# Nanobody substitutions at a protein-tyrosine-phosphatase interface

The target is a protein-tyrosine-phosphatase from Corynebacterium.

Target sequence: MADTKNHNGTNHNGPKTYSINFVCTGNICRSPMAEVMARQAIKDAGLATQVDIASCGIDGWHVGEGADERTVAELREIGLDGSDHVAQQFGPPAGDTDLFIAMDTGHRSTLIARGVDENRVALMRSFDPEAEDEPSVADPYYGGVDGFTRVRKEIEASLPGLIEHIQSQLD

Starting nanobody, numbered sequentially rather than by an antibody scheme: QVQLQESGGGLVQAGGSLRLSCAASGSIENVLFMTWYRQAPGKQREWVATMTLLGREYYASSVEGRFTLSRDNAKNTVYLQMNSLKPEDTAVYYCNLRLVSGNYWGQGTQVTVSS

A model of the two together, with the target as the first chain:
């Protein structure tokens, strides 16, 4: 990874900034859950003023809708509030994002096919040292409640590695 | 893409030591996880040790206290120092480097511990 351009809003060598965008299919299940959880983890690490966090979907089916009620329920189980989420679709404004975090390999492949540099796309579970090669967070939409709990736990396991990565990008 | 080459394996008596090296074809400063795995004949591959980007180290209970990770960013090399070796440590040892862009594996190096 050569030079990163995660700066501005500061005079003279002030603190660098970094932007991340979580990506799933509809931006109602997996990526809103990751966004809300990551925002809290970044806040807890003292990085909130340096990190811009968003999420989006590959498809536009749900643009303008809130998160799936099952996602909201899982977040509430850990004291977090997903009720303000508004689904949005991946598009040109997201092109200035430093790192896209794809929930599964299909999302990663689609982002690359749409012109995102592969060095700017990671799988969510790549930040989990116990996850195997090319690990996905499977779509819980058609499953039972256990699927949403699994998604939350997989995201939780990935957050420490993600925070380490962000810290390394901020110096 | 990053290519990896392990070295330092060999035959050693129980109680002895070896240092494995994993040399990368490019910089390792931004590697998310530097992990060693091993696979004994007829067994599944097992996790041995991981060093994170910021230097946290994790070890399987079977090797903790005997094995130590280190790295040399100037040489793009990750090391596994293996002390107090046991016959049970006999395996092919594999290095894995995980970057944002993907995972990279070495070819493996054989470690044989005789009693």
């Amino acid at each position: 990874m050569a030079d990163t351009k995660n700066h501005n809003g500061t005079n003279h060598n002030g603190p660098k900034t970094y932007s991340i965008n979580f990506v799933c299919t509809g931006n109602i299940c997996r990526s809103p859950m990751a966004e809300v959880m990551a925002r809290q983890a970044i806040k807890d690490a003292g990085l909130a003023t340096q990190v811009d966090i968003a999420s989006c979907g590959i498809d536009g089916w749900h643009v303008g809708e809130g998160a799936d009620e099952r996602t909201v329920a899982e977040l509430r189980e850990i004291g977090l509030d997903g009720s303000d989420h508004v689904a949005q679709q991946f598009g040109p404004p997201a092109g200035d994002t430093d790192l896209f975090i794809a929930m599964d390999t299909g999302h990663r492949s689609t982002l690359i096919a749409r012109g995102v540099d592969e060095n700017r796309v990671a799988l969510m579970r790549s930040f989990d040292p116990e996850a195997e090669d090319e690990p996905s967070v499977a779509d819980p939409y058609y499953g039972g409640v256990d699927g949403f709990t699994r998604v939350r736990k997989e995201i939780e396991a990935s957050l420490p590695g993600l925070i380490e990565h962000i810290q390394s990008q901020l110096d | 893409q990053v290519q990896l080459q392990e070295s330092g394996g060999g035959l050693v008596q129980a109680g002895g030591s070896l240092r494995l090296s994993c040399a990368a074809s490019g910089s390792i400063e931004n590697v998310l996880f530097m992990t060693w795995y091993r696979q004994a004949p007829g067994k599944q591959r097992e996790w041995v040790a991981t060093m994170t980007l910021l230097g946290r180290e994790y070890y399987a209970s079977s090797v903790e206290g005997r094995f130590t990770l280190s790295r040399d960013n100037a040489k793009n090399t990750v090391y596994l120092q293996m002390n107090s070796l046991k016959p049970e440590d006999t395996a092919v040892y594999y290095c894995n480097l995980r970057l944002v862009s993907g995972n990279y594996w070495g070819q493996g190096t054989q470690v044989t511990v005789s009693s």

All structures and binding outcomes here are predictions from a modelled interface, not measurements.

## CDR1 and the surface around target F127

With L32S, the binder is predicted to bind far less avidly than the starting design, which serves as the reference. Binder L32, in CDR1, rests against target F127 and H165, whereas the serine variant cannot be placed reliably. A small polar side chain probably covers these rings poorly.

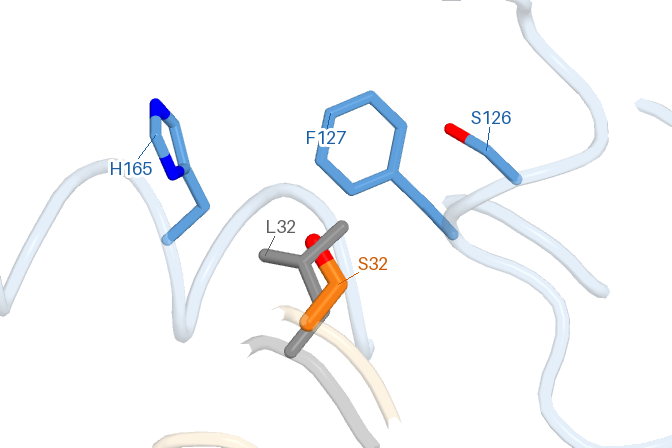
L32S beside target S126, F127 and H165, with the old side chain gray, the new one orange and target residues blue. These views use one predicted model apiece and draw its polar contacts as dashes; the discussion ignores those that don't recur across predictions.

Predicted binding with F33Y+N103K worsens greatly. In the reference, binder F33 in CDR1 lies against target F127, D128 and P129, and binder N103 in CDR3 hydrogen-bonds to target D133. The variant has no dependable bound structure. The added hydroxyl may fit poorly or the lysine may disturb the hydrogen bond, but their effects cannot be separated.

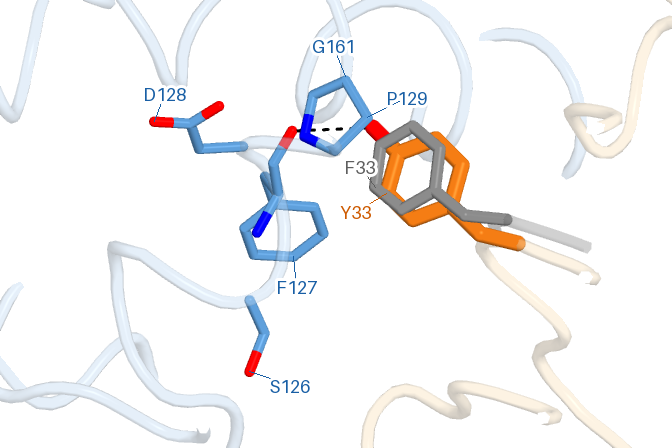
F33Y with target F127, D128, P129 and G161.

Per the model, binding after L32N+F33Y+L54A+N103G moves sharply downward relative to the reference. Besides revisiting those three positions, this design shortens binder L54 in CDR2, which touches target E164 and hydrogen-bonds to it through the backbone. The new contacts are uncertain. Loss of nonpolar surface at binder positions 32 and 54 is one plausible contributor.

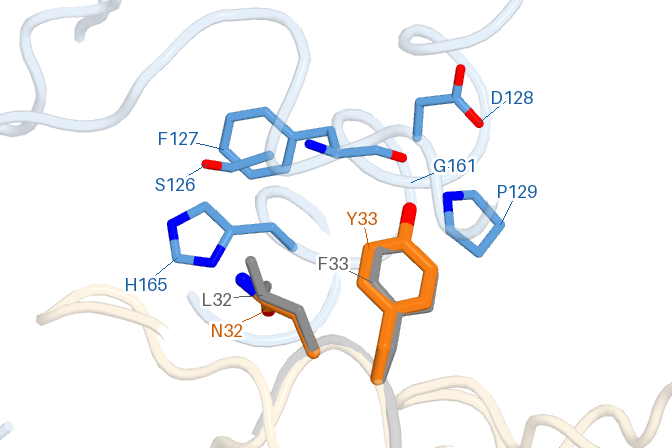
F33Y and L32N, laid onto the earlier design's pose, near target F127, P129 and H165.

When F33L is introduced into the reference, predicted binding declines. The contacts of binder F33 with target F127, D128 and P129 give way to an ill-defined arrangement. Leucine is also hydrophobic, so the loss suggests that the ring's size or flat shape matters. The starting design remains the reference.

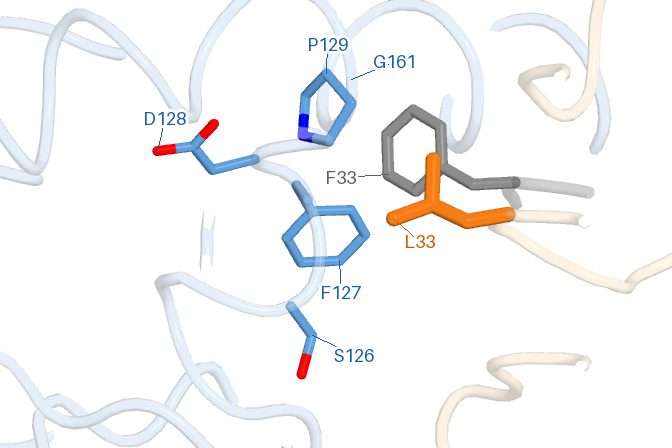
F33L with target F127, D128 and P129.

## CDR3, CDR2 and the target's acidic residues

With L54K+R98D, the binder is expected to hold the target much more weakly. Binder R98, in CDR3, leans on target S126 and hydrogen-bonds to the backbone of target S126, D128 and A131. No convincing complex emerges for the variant. Aspartate cannot donate those bonds and may be repelled by this acidic region, although replacing binder L54 beside target E164 could also contribute.

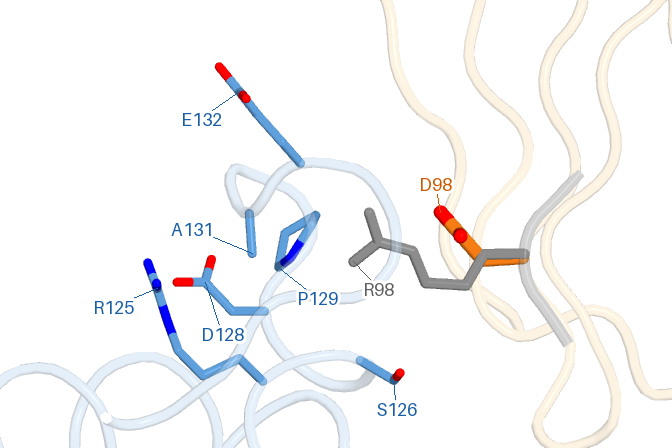
R98D, laid onto the earlier design's pose, near target S126, D128, A131 and E132.

Modelled binding with E29T+L53Y+L99T+N103G holds about level, and these substitutions are not kept. Binder positions 29 (CDR1) and 99 (CDR3) make no persistent target contact before or after. Binder Y53 in CDR2 retains the leucine's contact with target S168 and adds a backbone hydrogen bond to target E164, while binder R98 gains a bond to the backbone of target E132. Binder G103 loses the asparagine's bond to target D133 and only grazes it. Gains and losses may cancel.

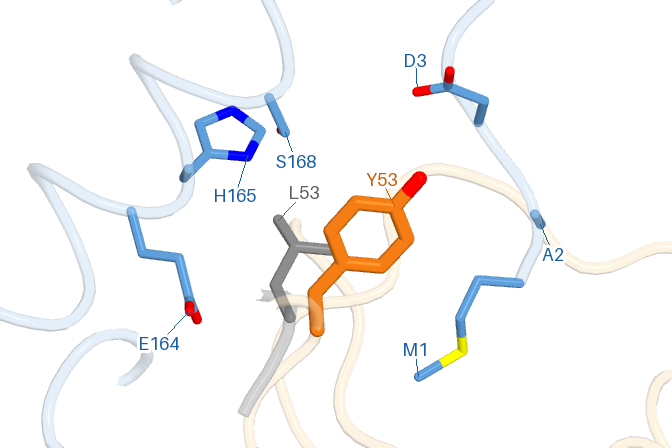
L53Y with target E164, H165 and S168.

Per the model, R98N+V100T+S101K+N103R shifts binding downward from the reference. All four substitutions alter CDR3 contacts: binder R98 bonds to the target backbone, V100 sits against target A122, the S101 backbone bonds to target R108, and N103 bonds to target D133. Asparagine is probably too short to reproduce the arginine's network, but the variant's placement is uncertain and no single cause is isolated.

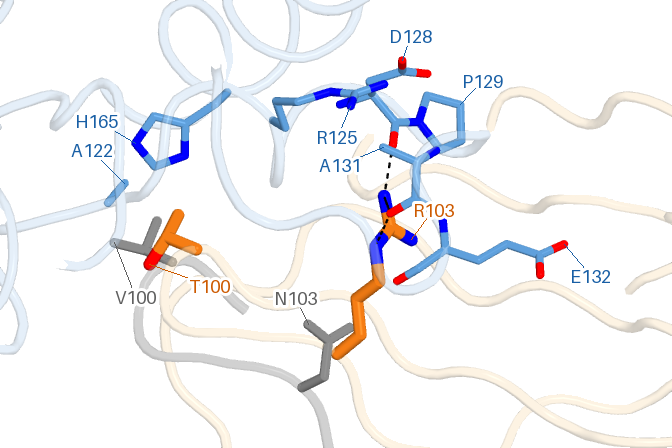
V100T and N103R with target A122, R125, D128 and E132.

When N30W+R98K is introduced into the reference, computed binding falls. Binder N30 in CDR1 only brushes target Q169, while binder R98 engages the backbone around target S126 to A131. Neither replacement can be positioned with confidence. Lysine keeps the charge but lacks arginine's broad array of hydrogen-bond donors, which may matter, as may the bulk of tryptophan. The reference is unchanged.

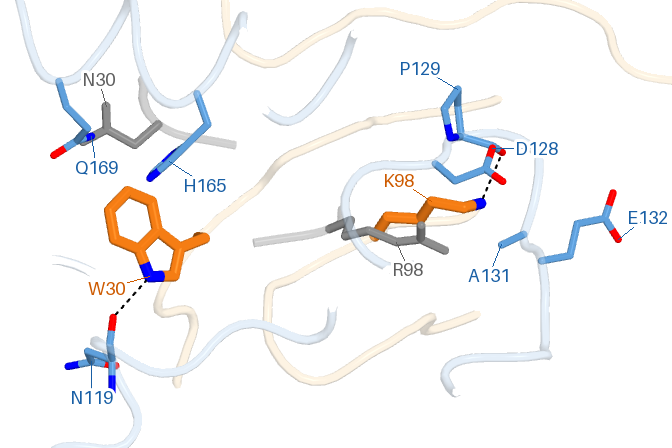
R98K and N30W with target N119, D128, A131 and Q169.

With T52S, the model suggests that the binder may well bind more avidly, and this design becomes the reference. Threonine and serine at this CDR2 position both hydrogen-bond to target E164. The gains appear elsewhere, as hydrogen bonds from binder N30 to target Q169 and from binder R98 to the backbone of target E132. Removing a methyl group perhaps lets the binder settle differently while keeping the useful hydroxyl.

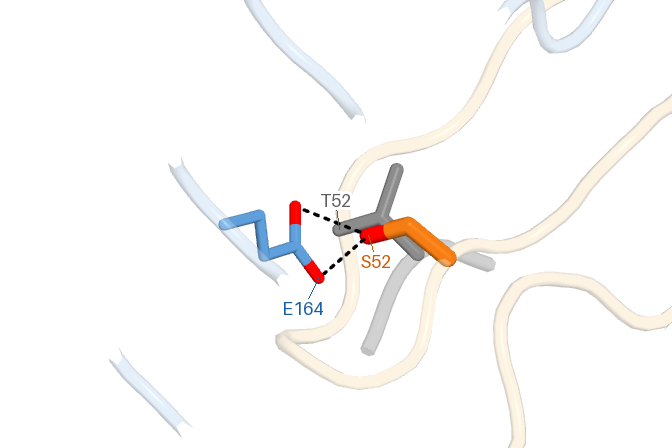
T52S beside target E164.

## The nonpolar contacts at target F127 and A122

Predicted binding with L32S, now on the T52S background, worsens greatly. Binder L32 here contacts target S126, F127 and H165, and serine again leaves the binding mode unresolved. The same result on two backgrounds supports a need for nonpolar bulk at this position.

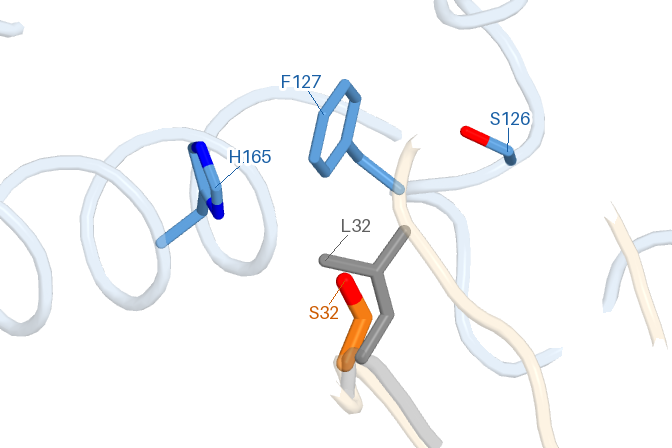
L32S with target S126, F127 and H165.

Per the model, binding after V100N drops far below that of the reference. Binder V100 nestles against A122 on a target strand, and no reliable contacts can be assigned to the asparagine. The two side chains are of broadly similar size, so the likely cost is burying a polar amide against a nonpolar surface.

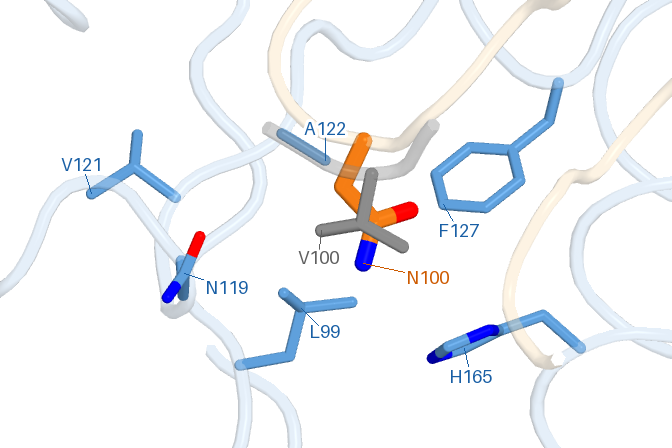
V100N with target L99, N119, V121 and A122.

When F33V+L53F+Y58L+R98K is introduced into the reference, predicted binding declines steeply. The design removes the rings of binder F33 and Y58 (CDR2), both of which meet target P129. It also replaces binder R98 and binder L53, whose backbone bonds to target E164. No trustworthy complex results. The loss agrees with earlier changes at binder positions 33 and 98 but cannot be assigned to either.

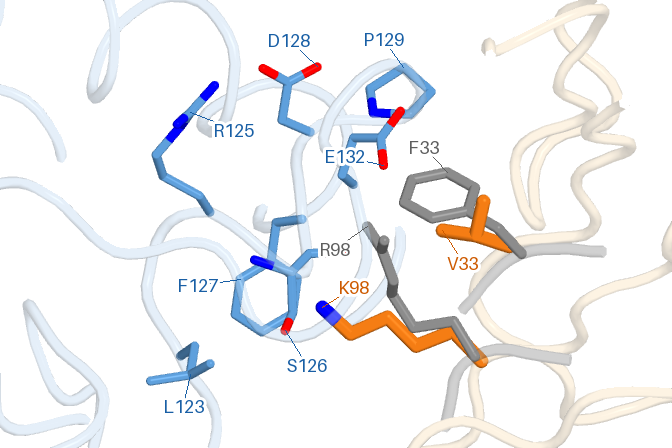
R98K and F33V, laid onto the earlier design's pose, near target S126, F127, D128 and P129.

## The CDR3 tip and the other binding loops

With T50I+S52T+V100T+S101G, the binder is predicted to bind far less avidly. Binder T50 in CDR2 touches target P129 and hydrogen-bonds to its backbone, a bond that an isoleucine side chain cannot make. The design also reverses T52S, adds polarity opposite target A122, and removes the binder S101 side chain near target N119. With the bound geometry in doubt, any of these could contribute.

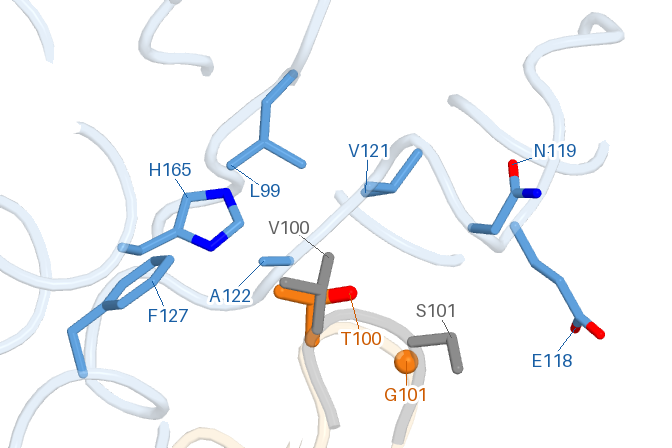
V100T and S101G with target E118, N119, V121 and A122.

Computed binding with S101E worsens, leaving the T52S design as the reference. Binder S101 bonds through its backbone to target R108 and rests on target N119, whereas glutamate only skims target R108, E118, N119 and V121. Binder L53 gains contact with target S168, but binder W47 loses target E130, and binder T50 loses both its bond and its packing with target P129. A longer, negative side chain near target E118 may displace the binder.

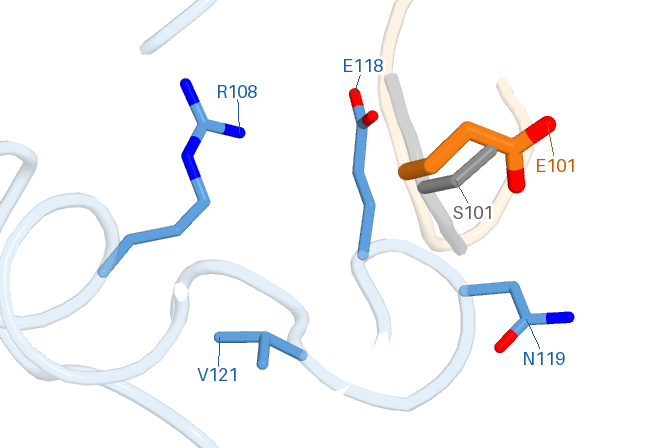
S101E with target R108, E118, N119 and V121.

Per the model, binding after L32I+R56T moves upward, and both substitutions join the reference. Binder I32 stays on target F127 but gives up target S126 and H165. In CDR2, binder T56 replaces the arginine's salt bridge to target E164 with a hydrogen bond. Binder V100 gains contact with target N119, and binder S101 shifts from target N119 to E118. Hydrogen bonds from binder N30 to target Q169 and from the binder L54 backbone to target E164 disappear. These mixed changes do not clearly explain the gain, and neither substitution can be credited alone.

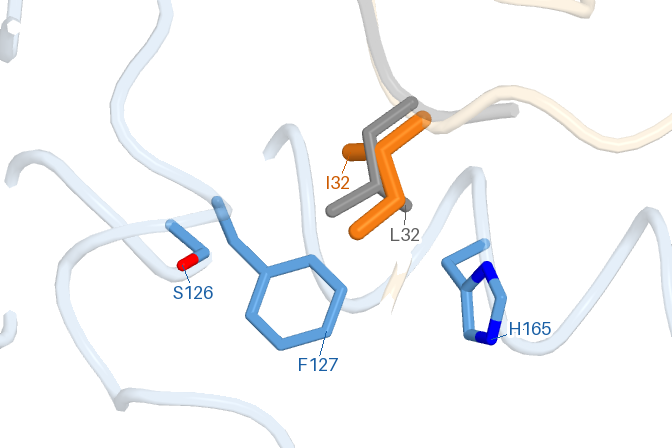
L32I with target S126, F127 and H165.

When S101A is introduced into the reference, predicted binding holds roughly steady, so the reference stands. Binder A101 keeps the serine's contact with target E118, adds target N119 and forms a backbone hydrogen bond to target R108. Binder N103 gains a bond to the backbone of target D133, while binder R98 loses one to that of target E132. The serine hydroxyl appears dispensable.

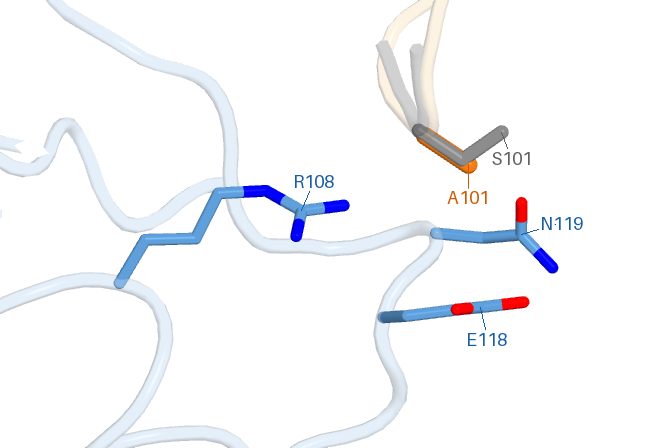
S101A with target R108, E118 and N119.

With E29I+M34R+L53N+S101A, the binder is expected to bind more avidly, and all four substitutions are kept. Binder I29 packs against target N119, where glutamate had no lasting contact, and binder A101 again engages target R108, E118 and N119. Binder position 34 in CDR1 still makes no regular contact, and position 53 still only grazes target S168. Elsewhere, binder N30 bonds to the backbone of target N119, and binder I32 and T56 settle against target S126 and E164, respectively. Binder R98 loses its bond to the backbone of target E132. Because S101A alone changes little, the new CDR1 contacts are a plausible source of the gain, though E29I is not isolated.

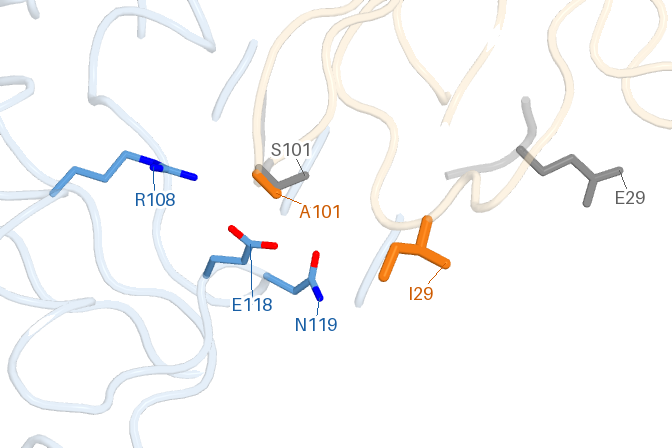
S101A and E29I with target R108, E118 and N119.

## The whole interface

The best design carries E29I+L32I+M34R+T52S+L53N+R56T+S101A. It is predicted to bind far better than the starting nanobody, through a confidently modelled interface.

Final sequence: QVQLQESGGGLVQAGGSLRLSCAASGSIINVIFRTWYRQAPGKQREWVATMSNLGTEYYASSVEGRFTLSRDNAKNTVYLQMNSLKPEDTAVYYCNLRLVAGNYWGQGTQVTVSS

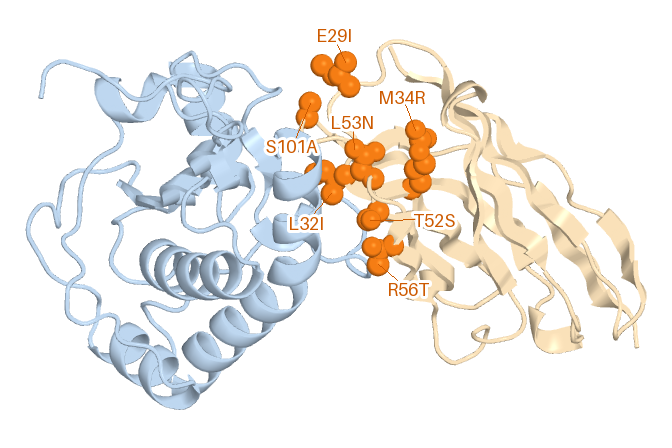
The whole final complex, with the target pale blue, the binder pale orange and side chains that differ from the start as orange spheres.

The predictions favor nonpolar cover for target F127, with leucine or isoleucine at binder position 32 and phenylalanine at 33. They also favor valine at binder position 100, which in the final design contacts target L99, N119, V121 and A122. Serine or alanine suits binder position 101, whose backbone can bond to target R108, and isoleucine at binder position 29 may usefully extend this patch over target N119.

Along target S126 to D133, the predictions favor hydrogen bonds to the backbone. Binder R98 appears central, since every design replacing it fares worse, although each also carries other substitutions. Binder T50 and N103 and framework residues Y37 and W47 also bond to this backbone, while framework R45 forms salt bridges with target E132 and D133. Target E164 is well served by hydroxyl-bearing side chains, namely binder S52, T56 and Y58, and does not seem to need a salt bridge.

On the binder, the predictions argue against small polar residues at position 32, loss of the ring at 33, a polar amide at 100, glutamate at 101 and, less directly, replacement of R98.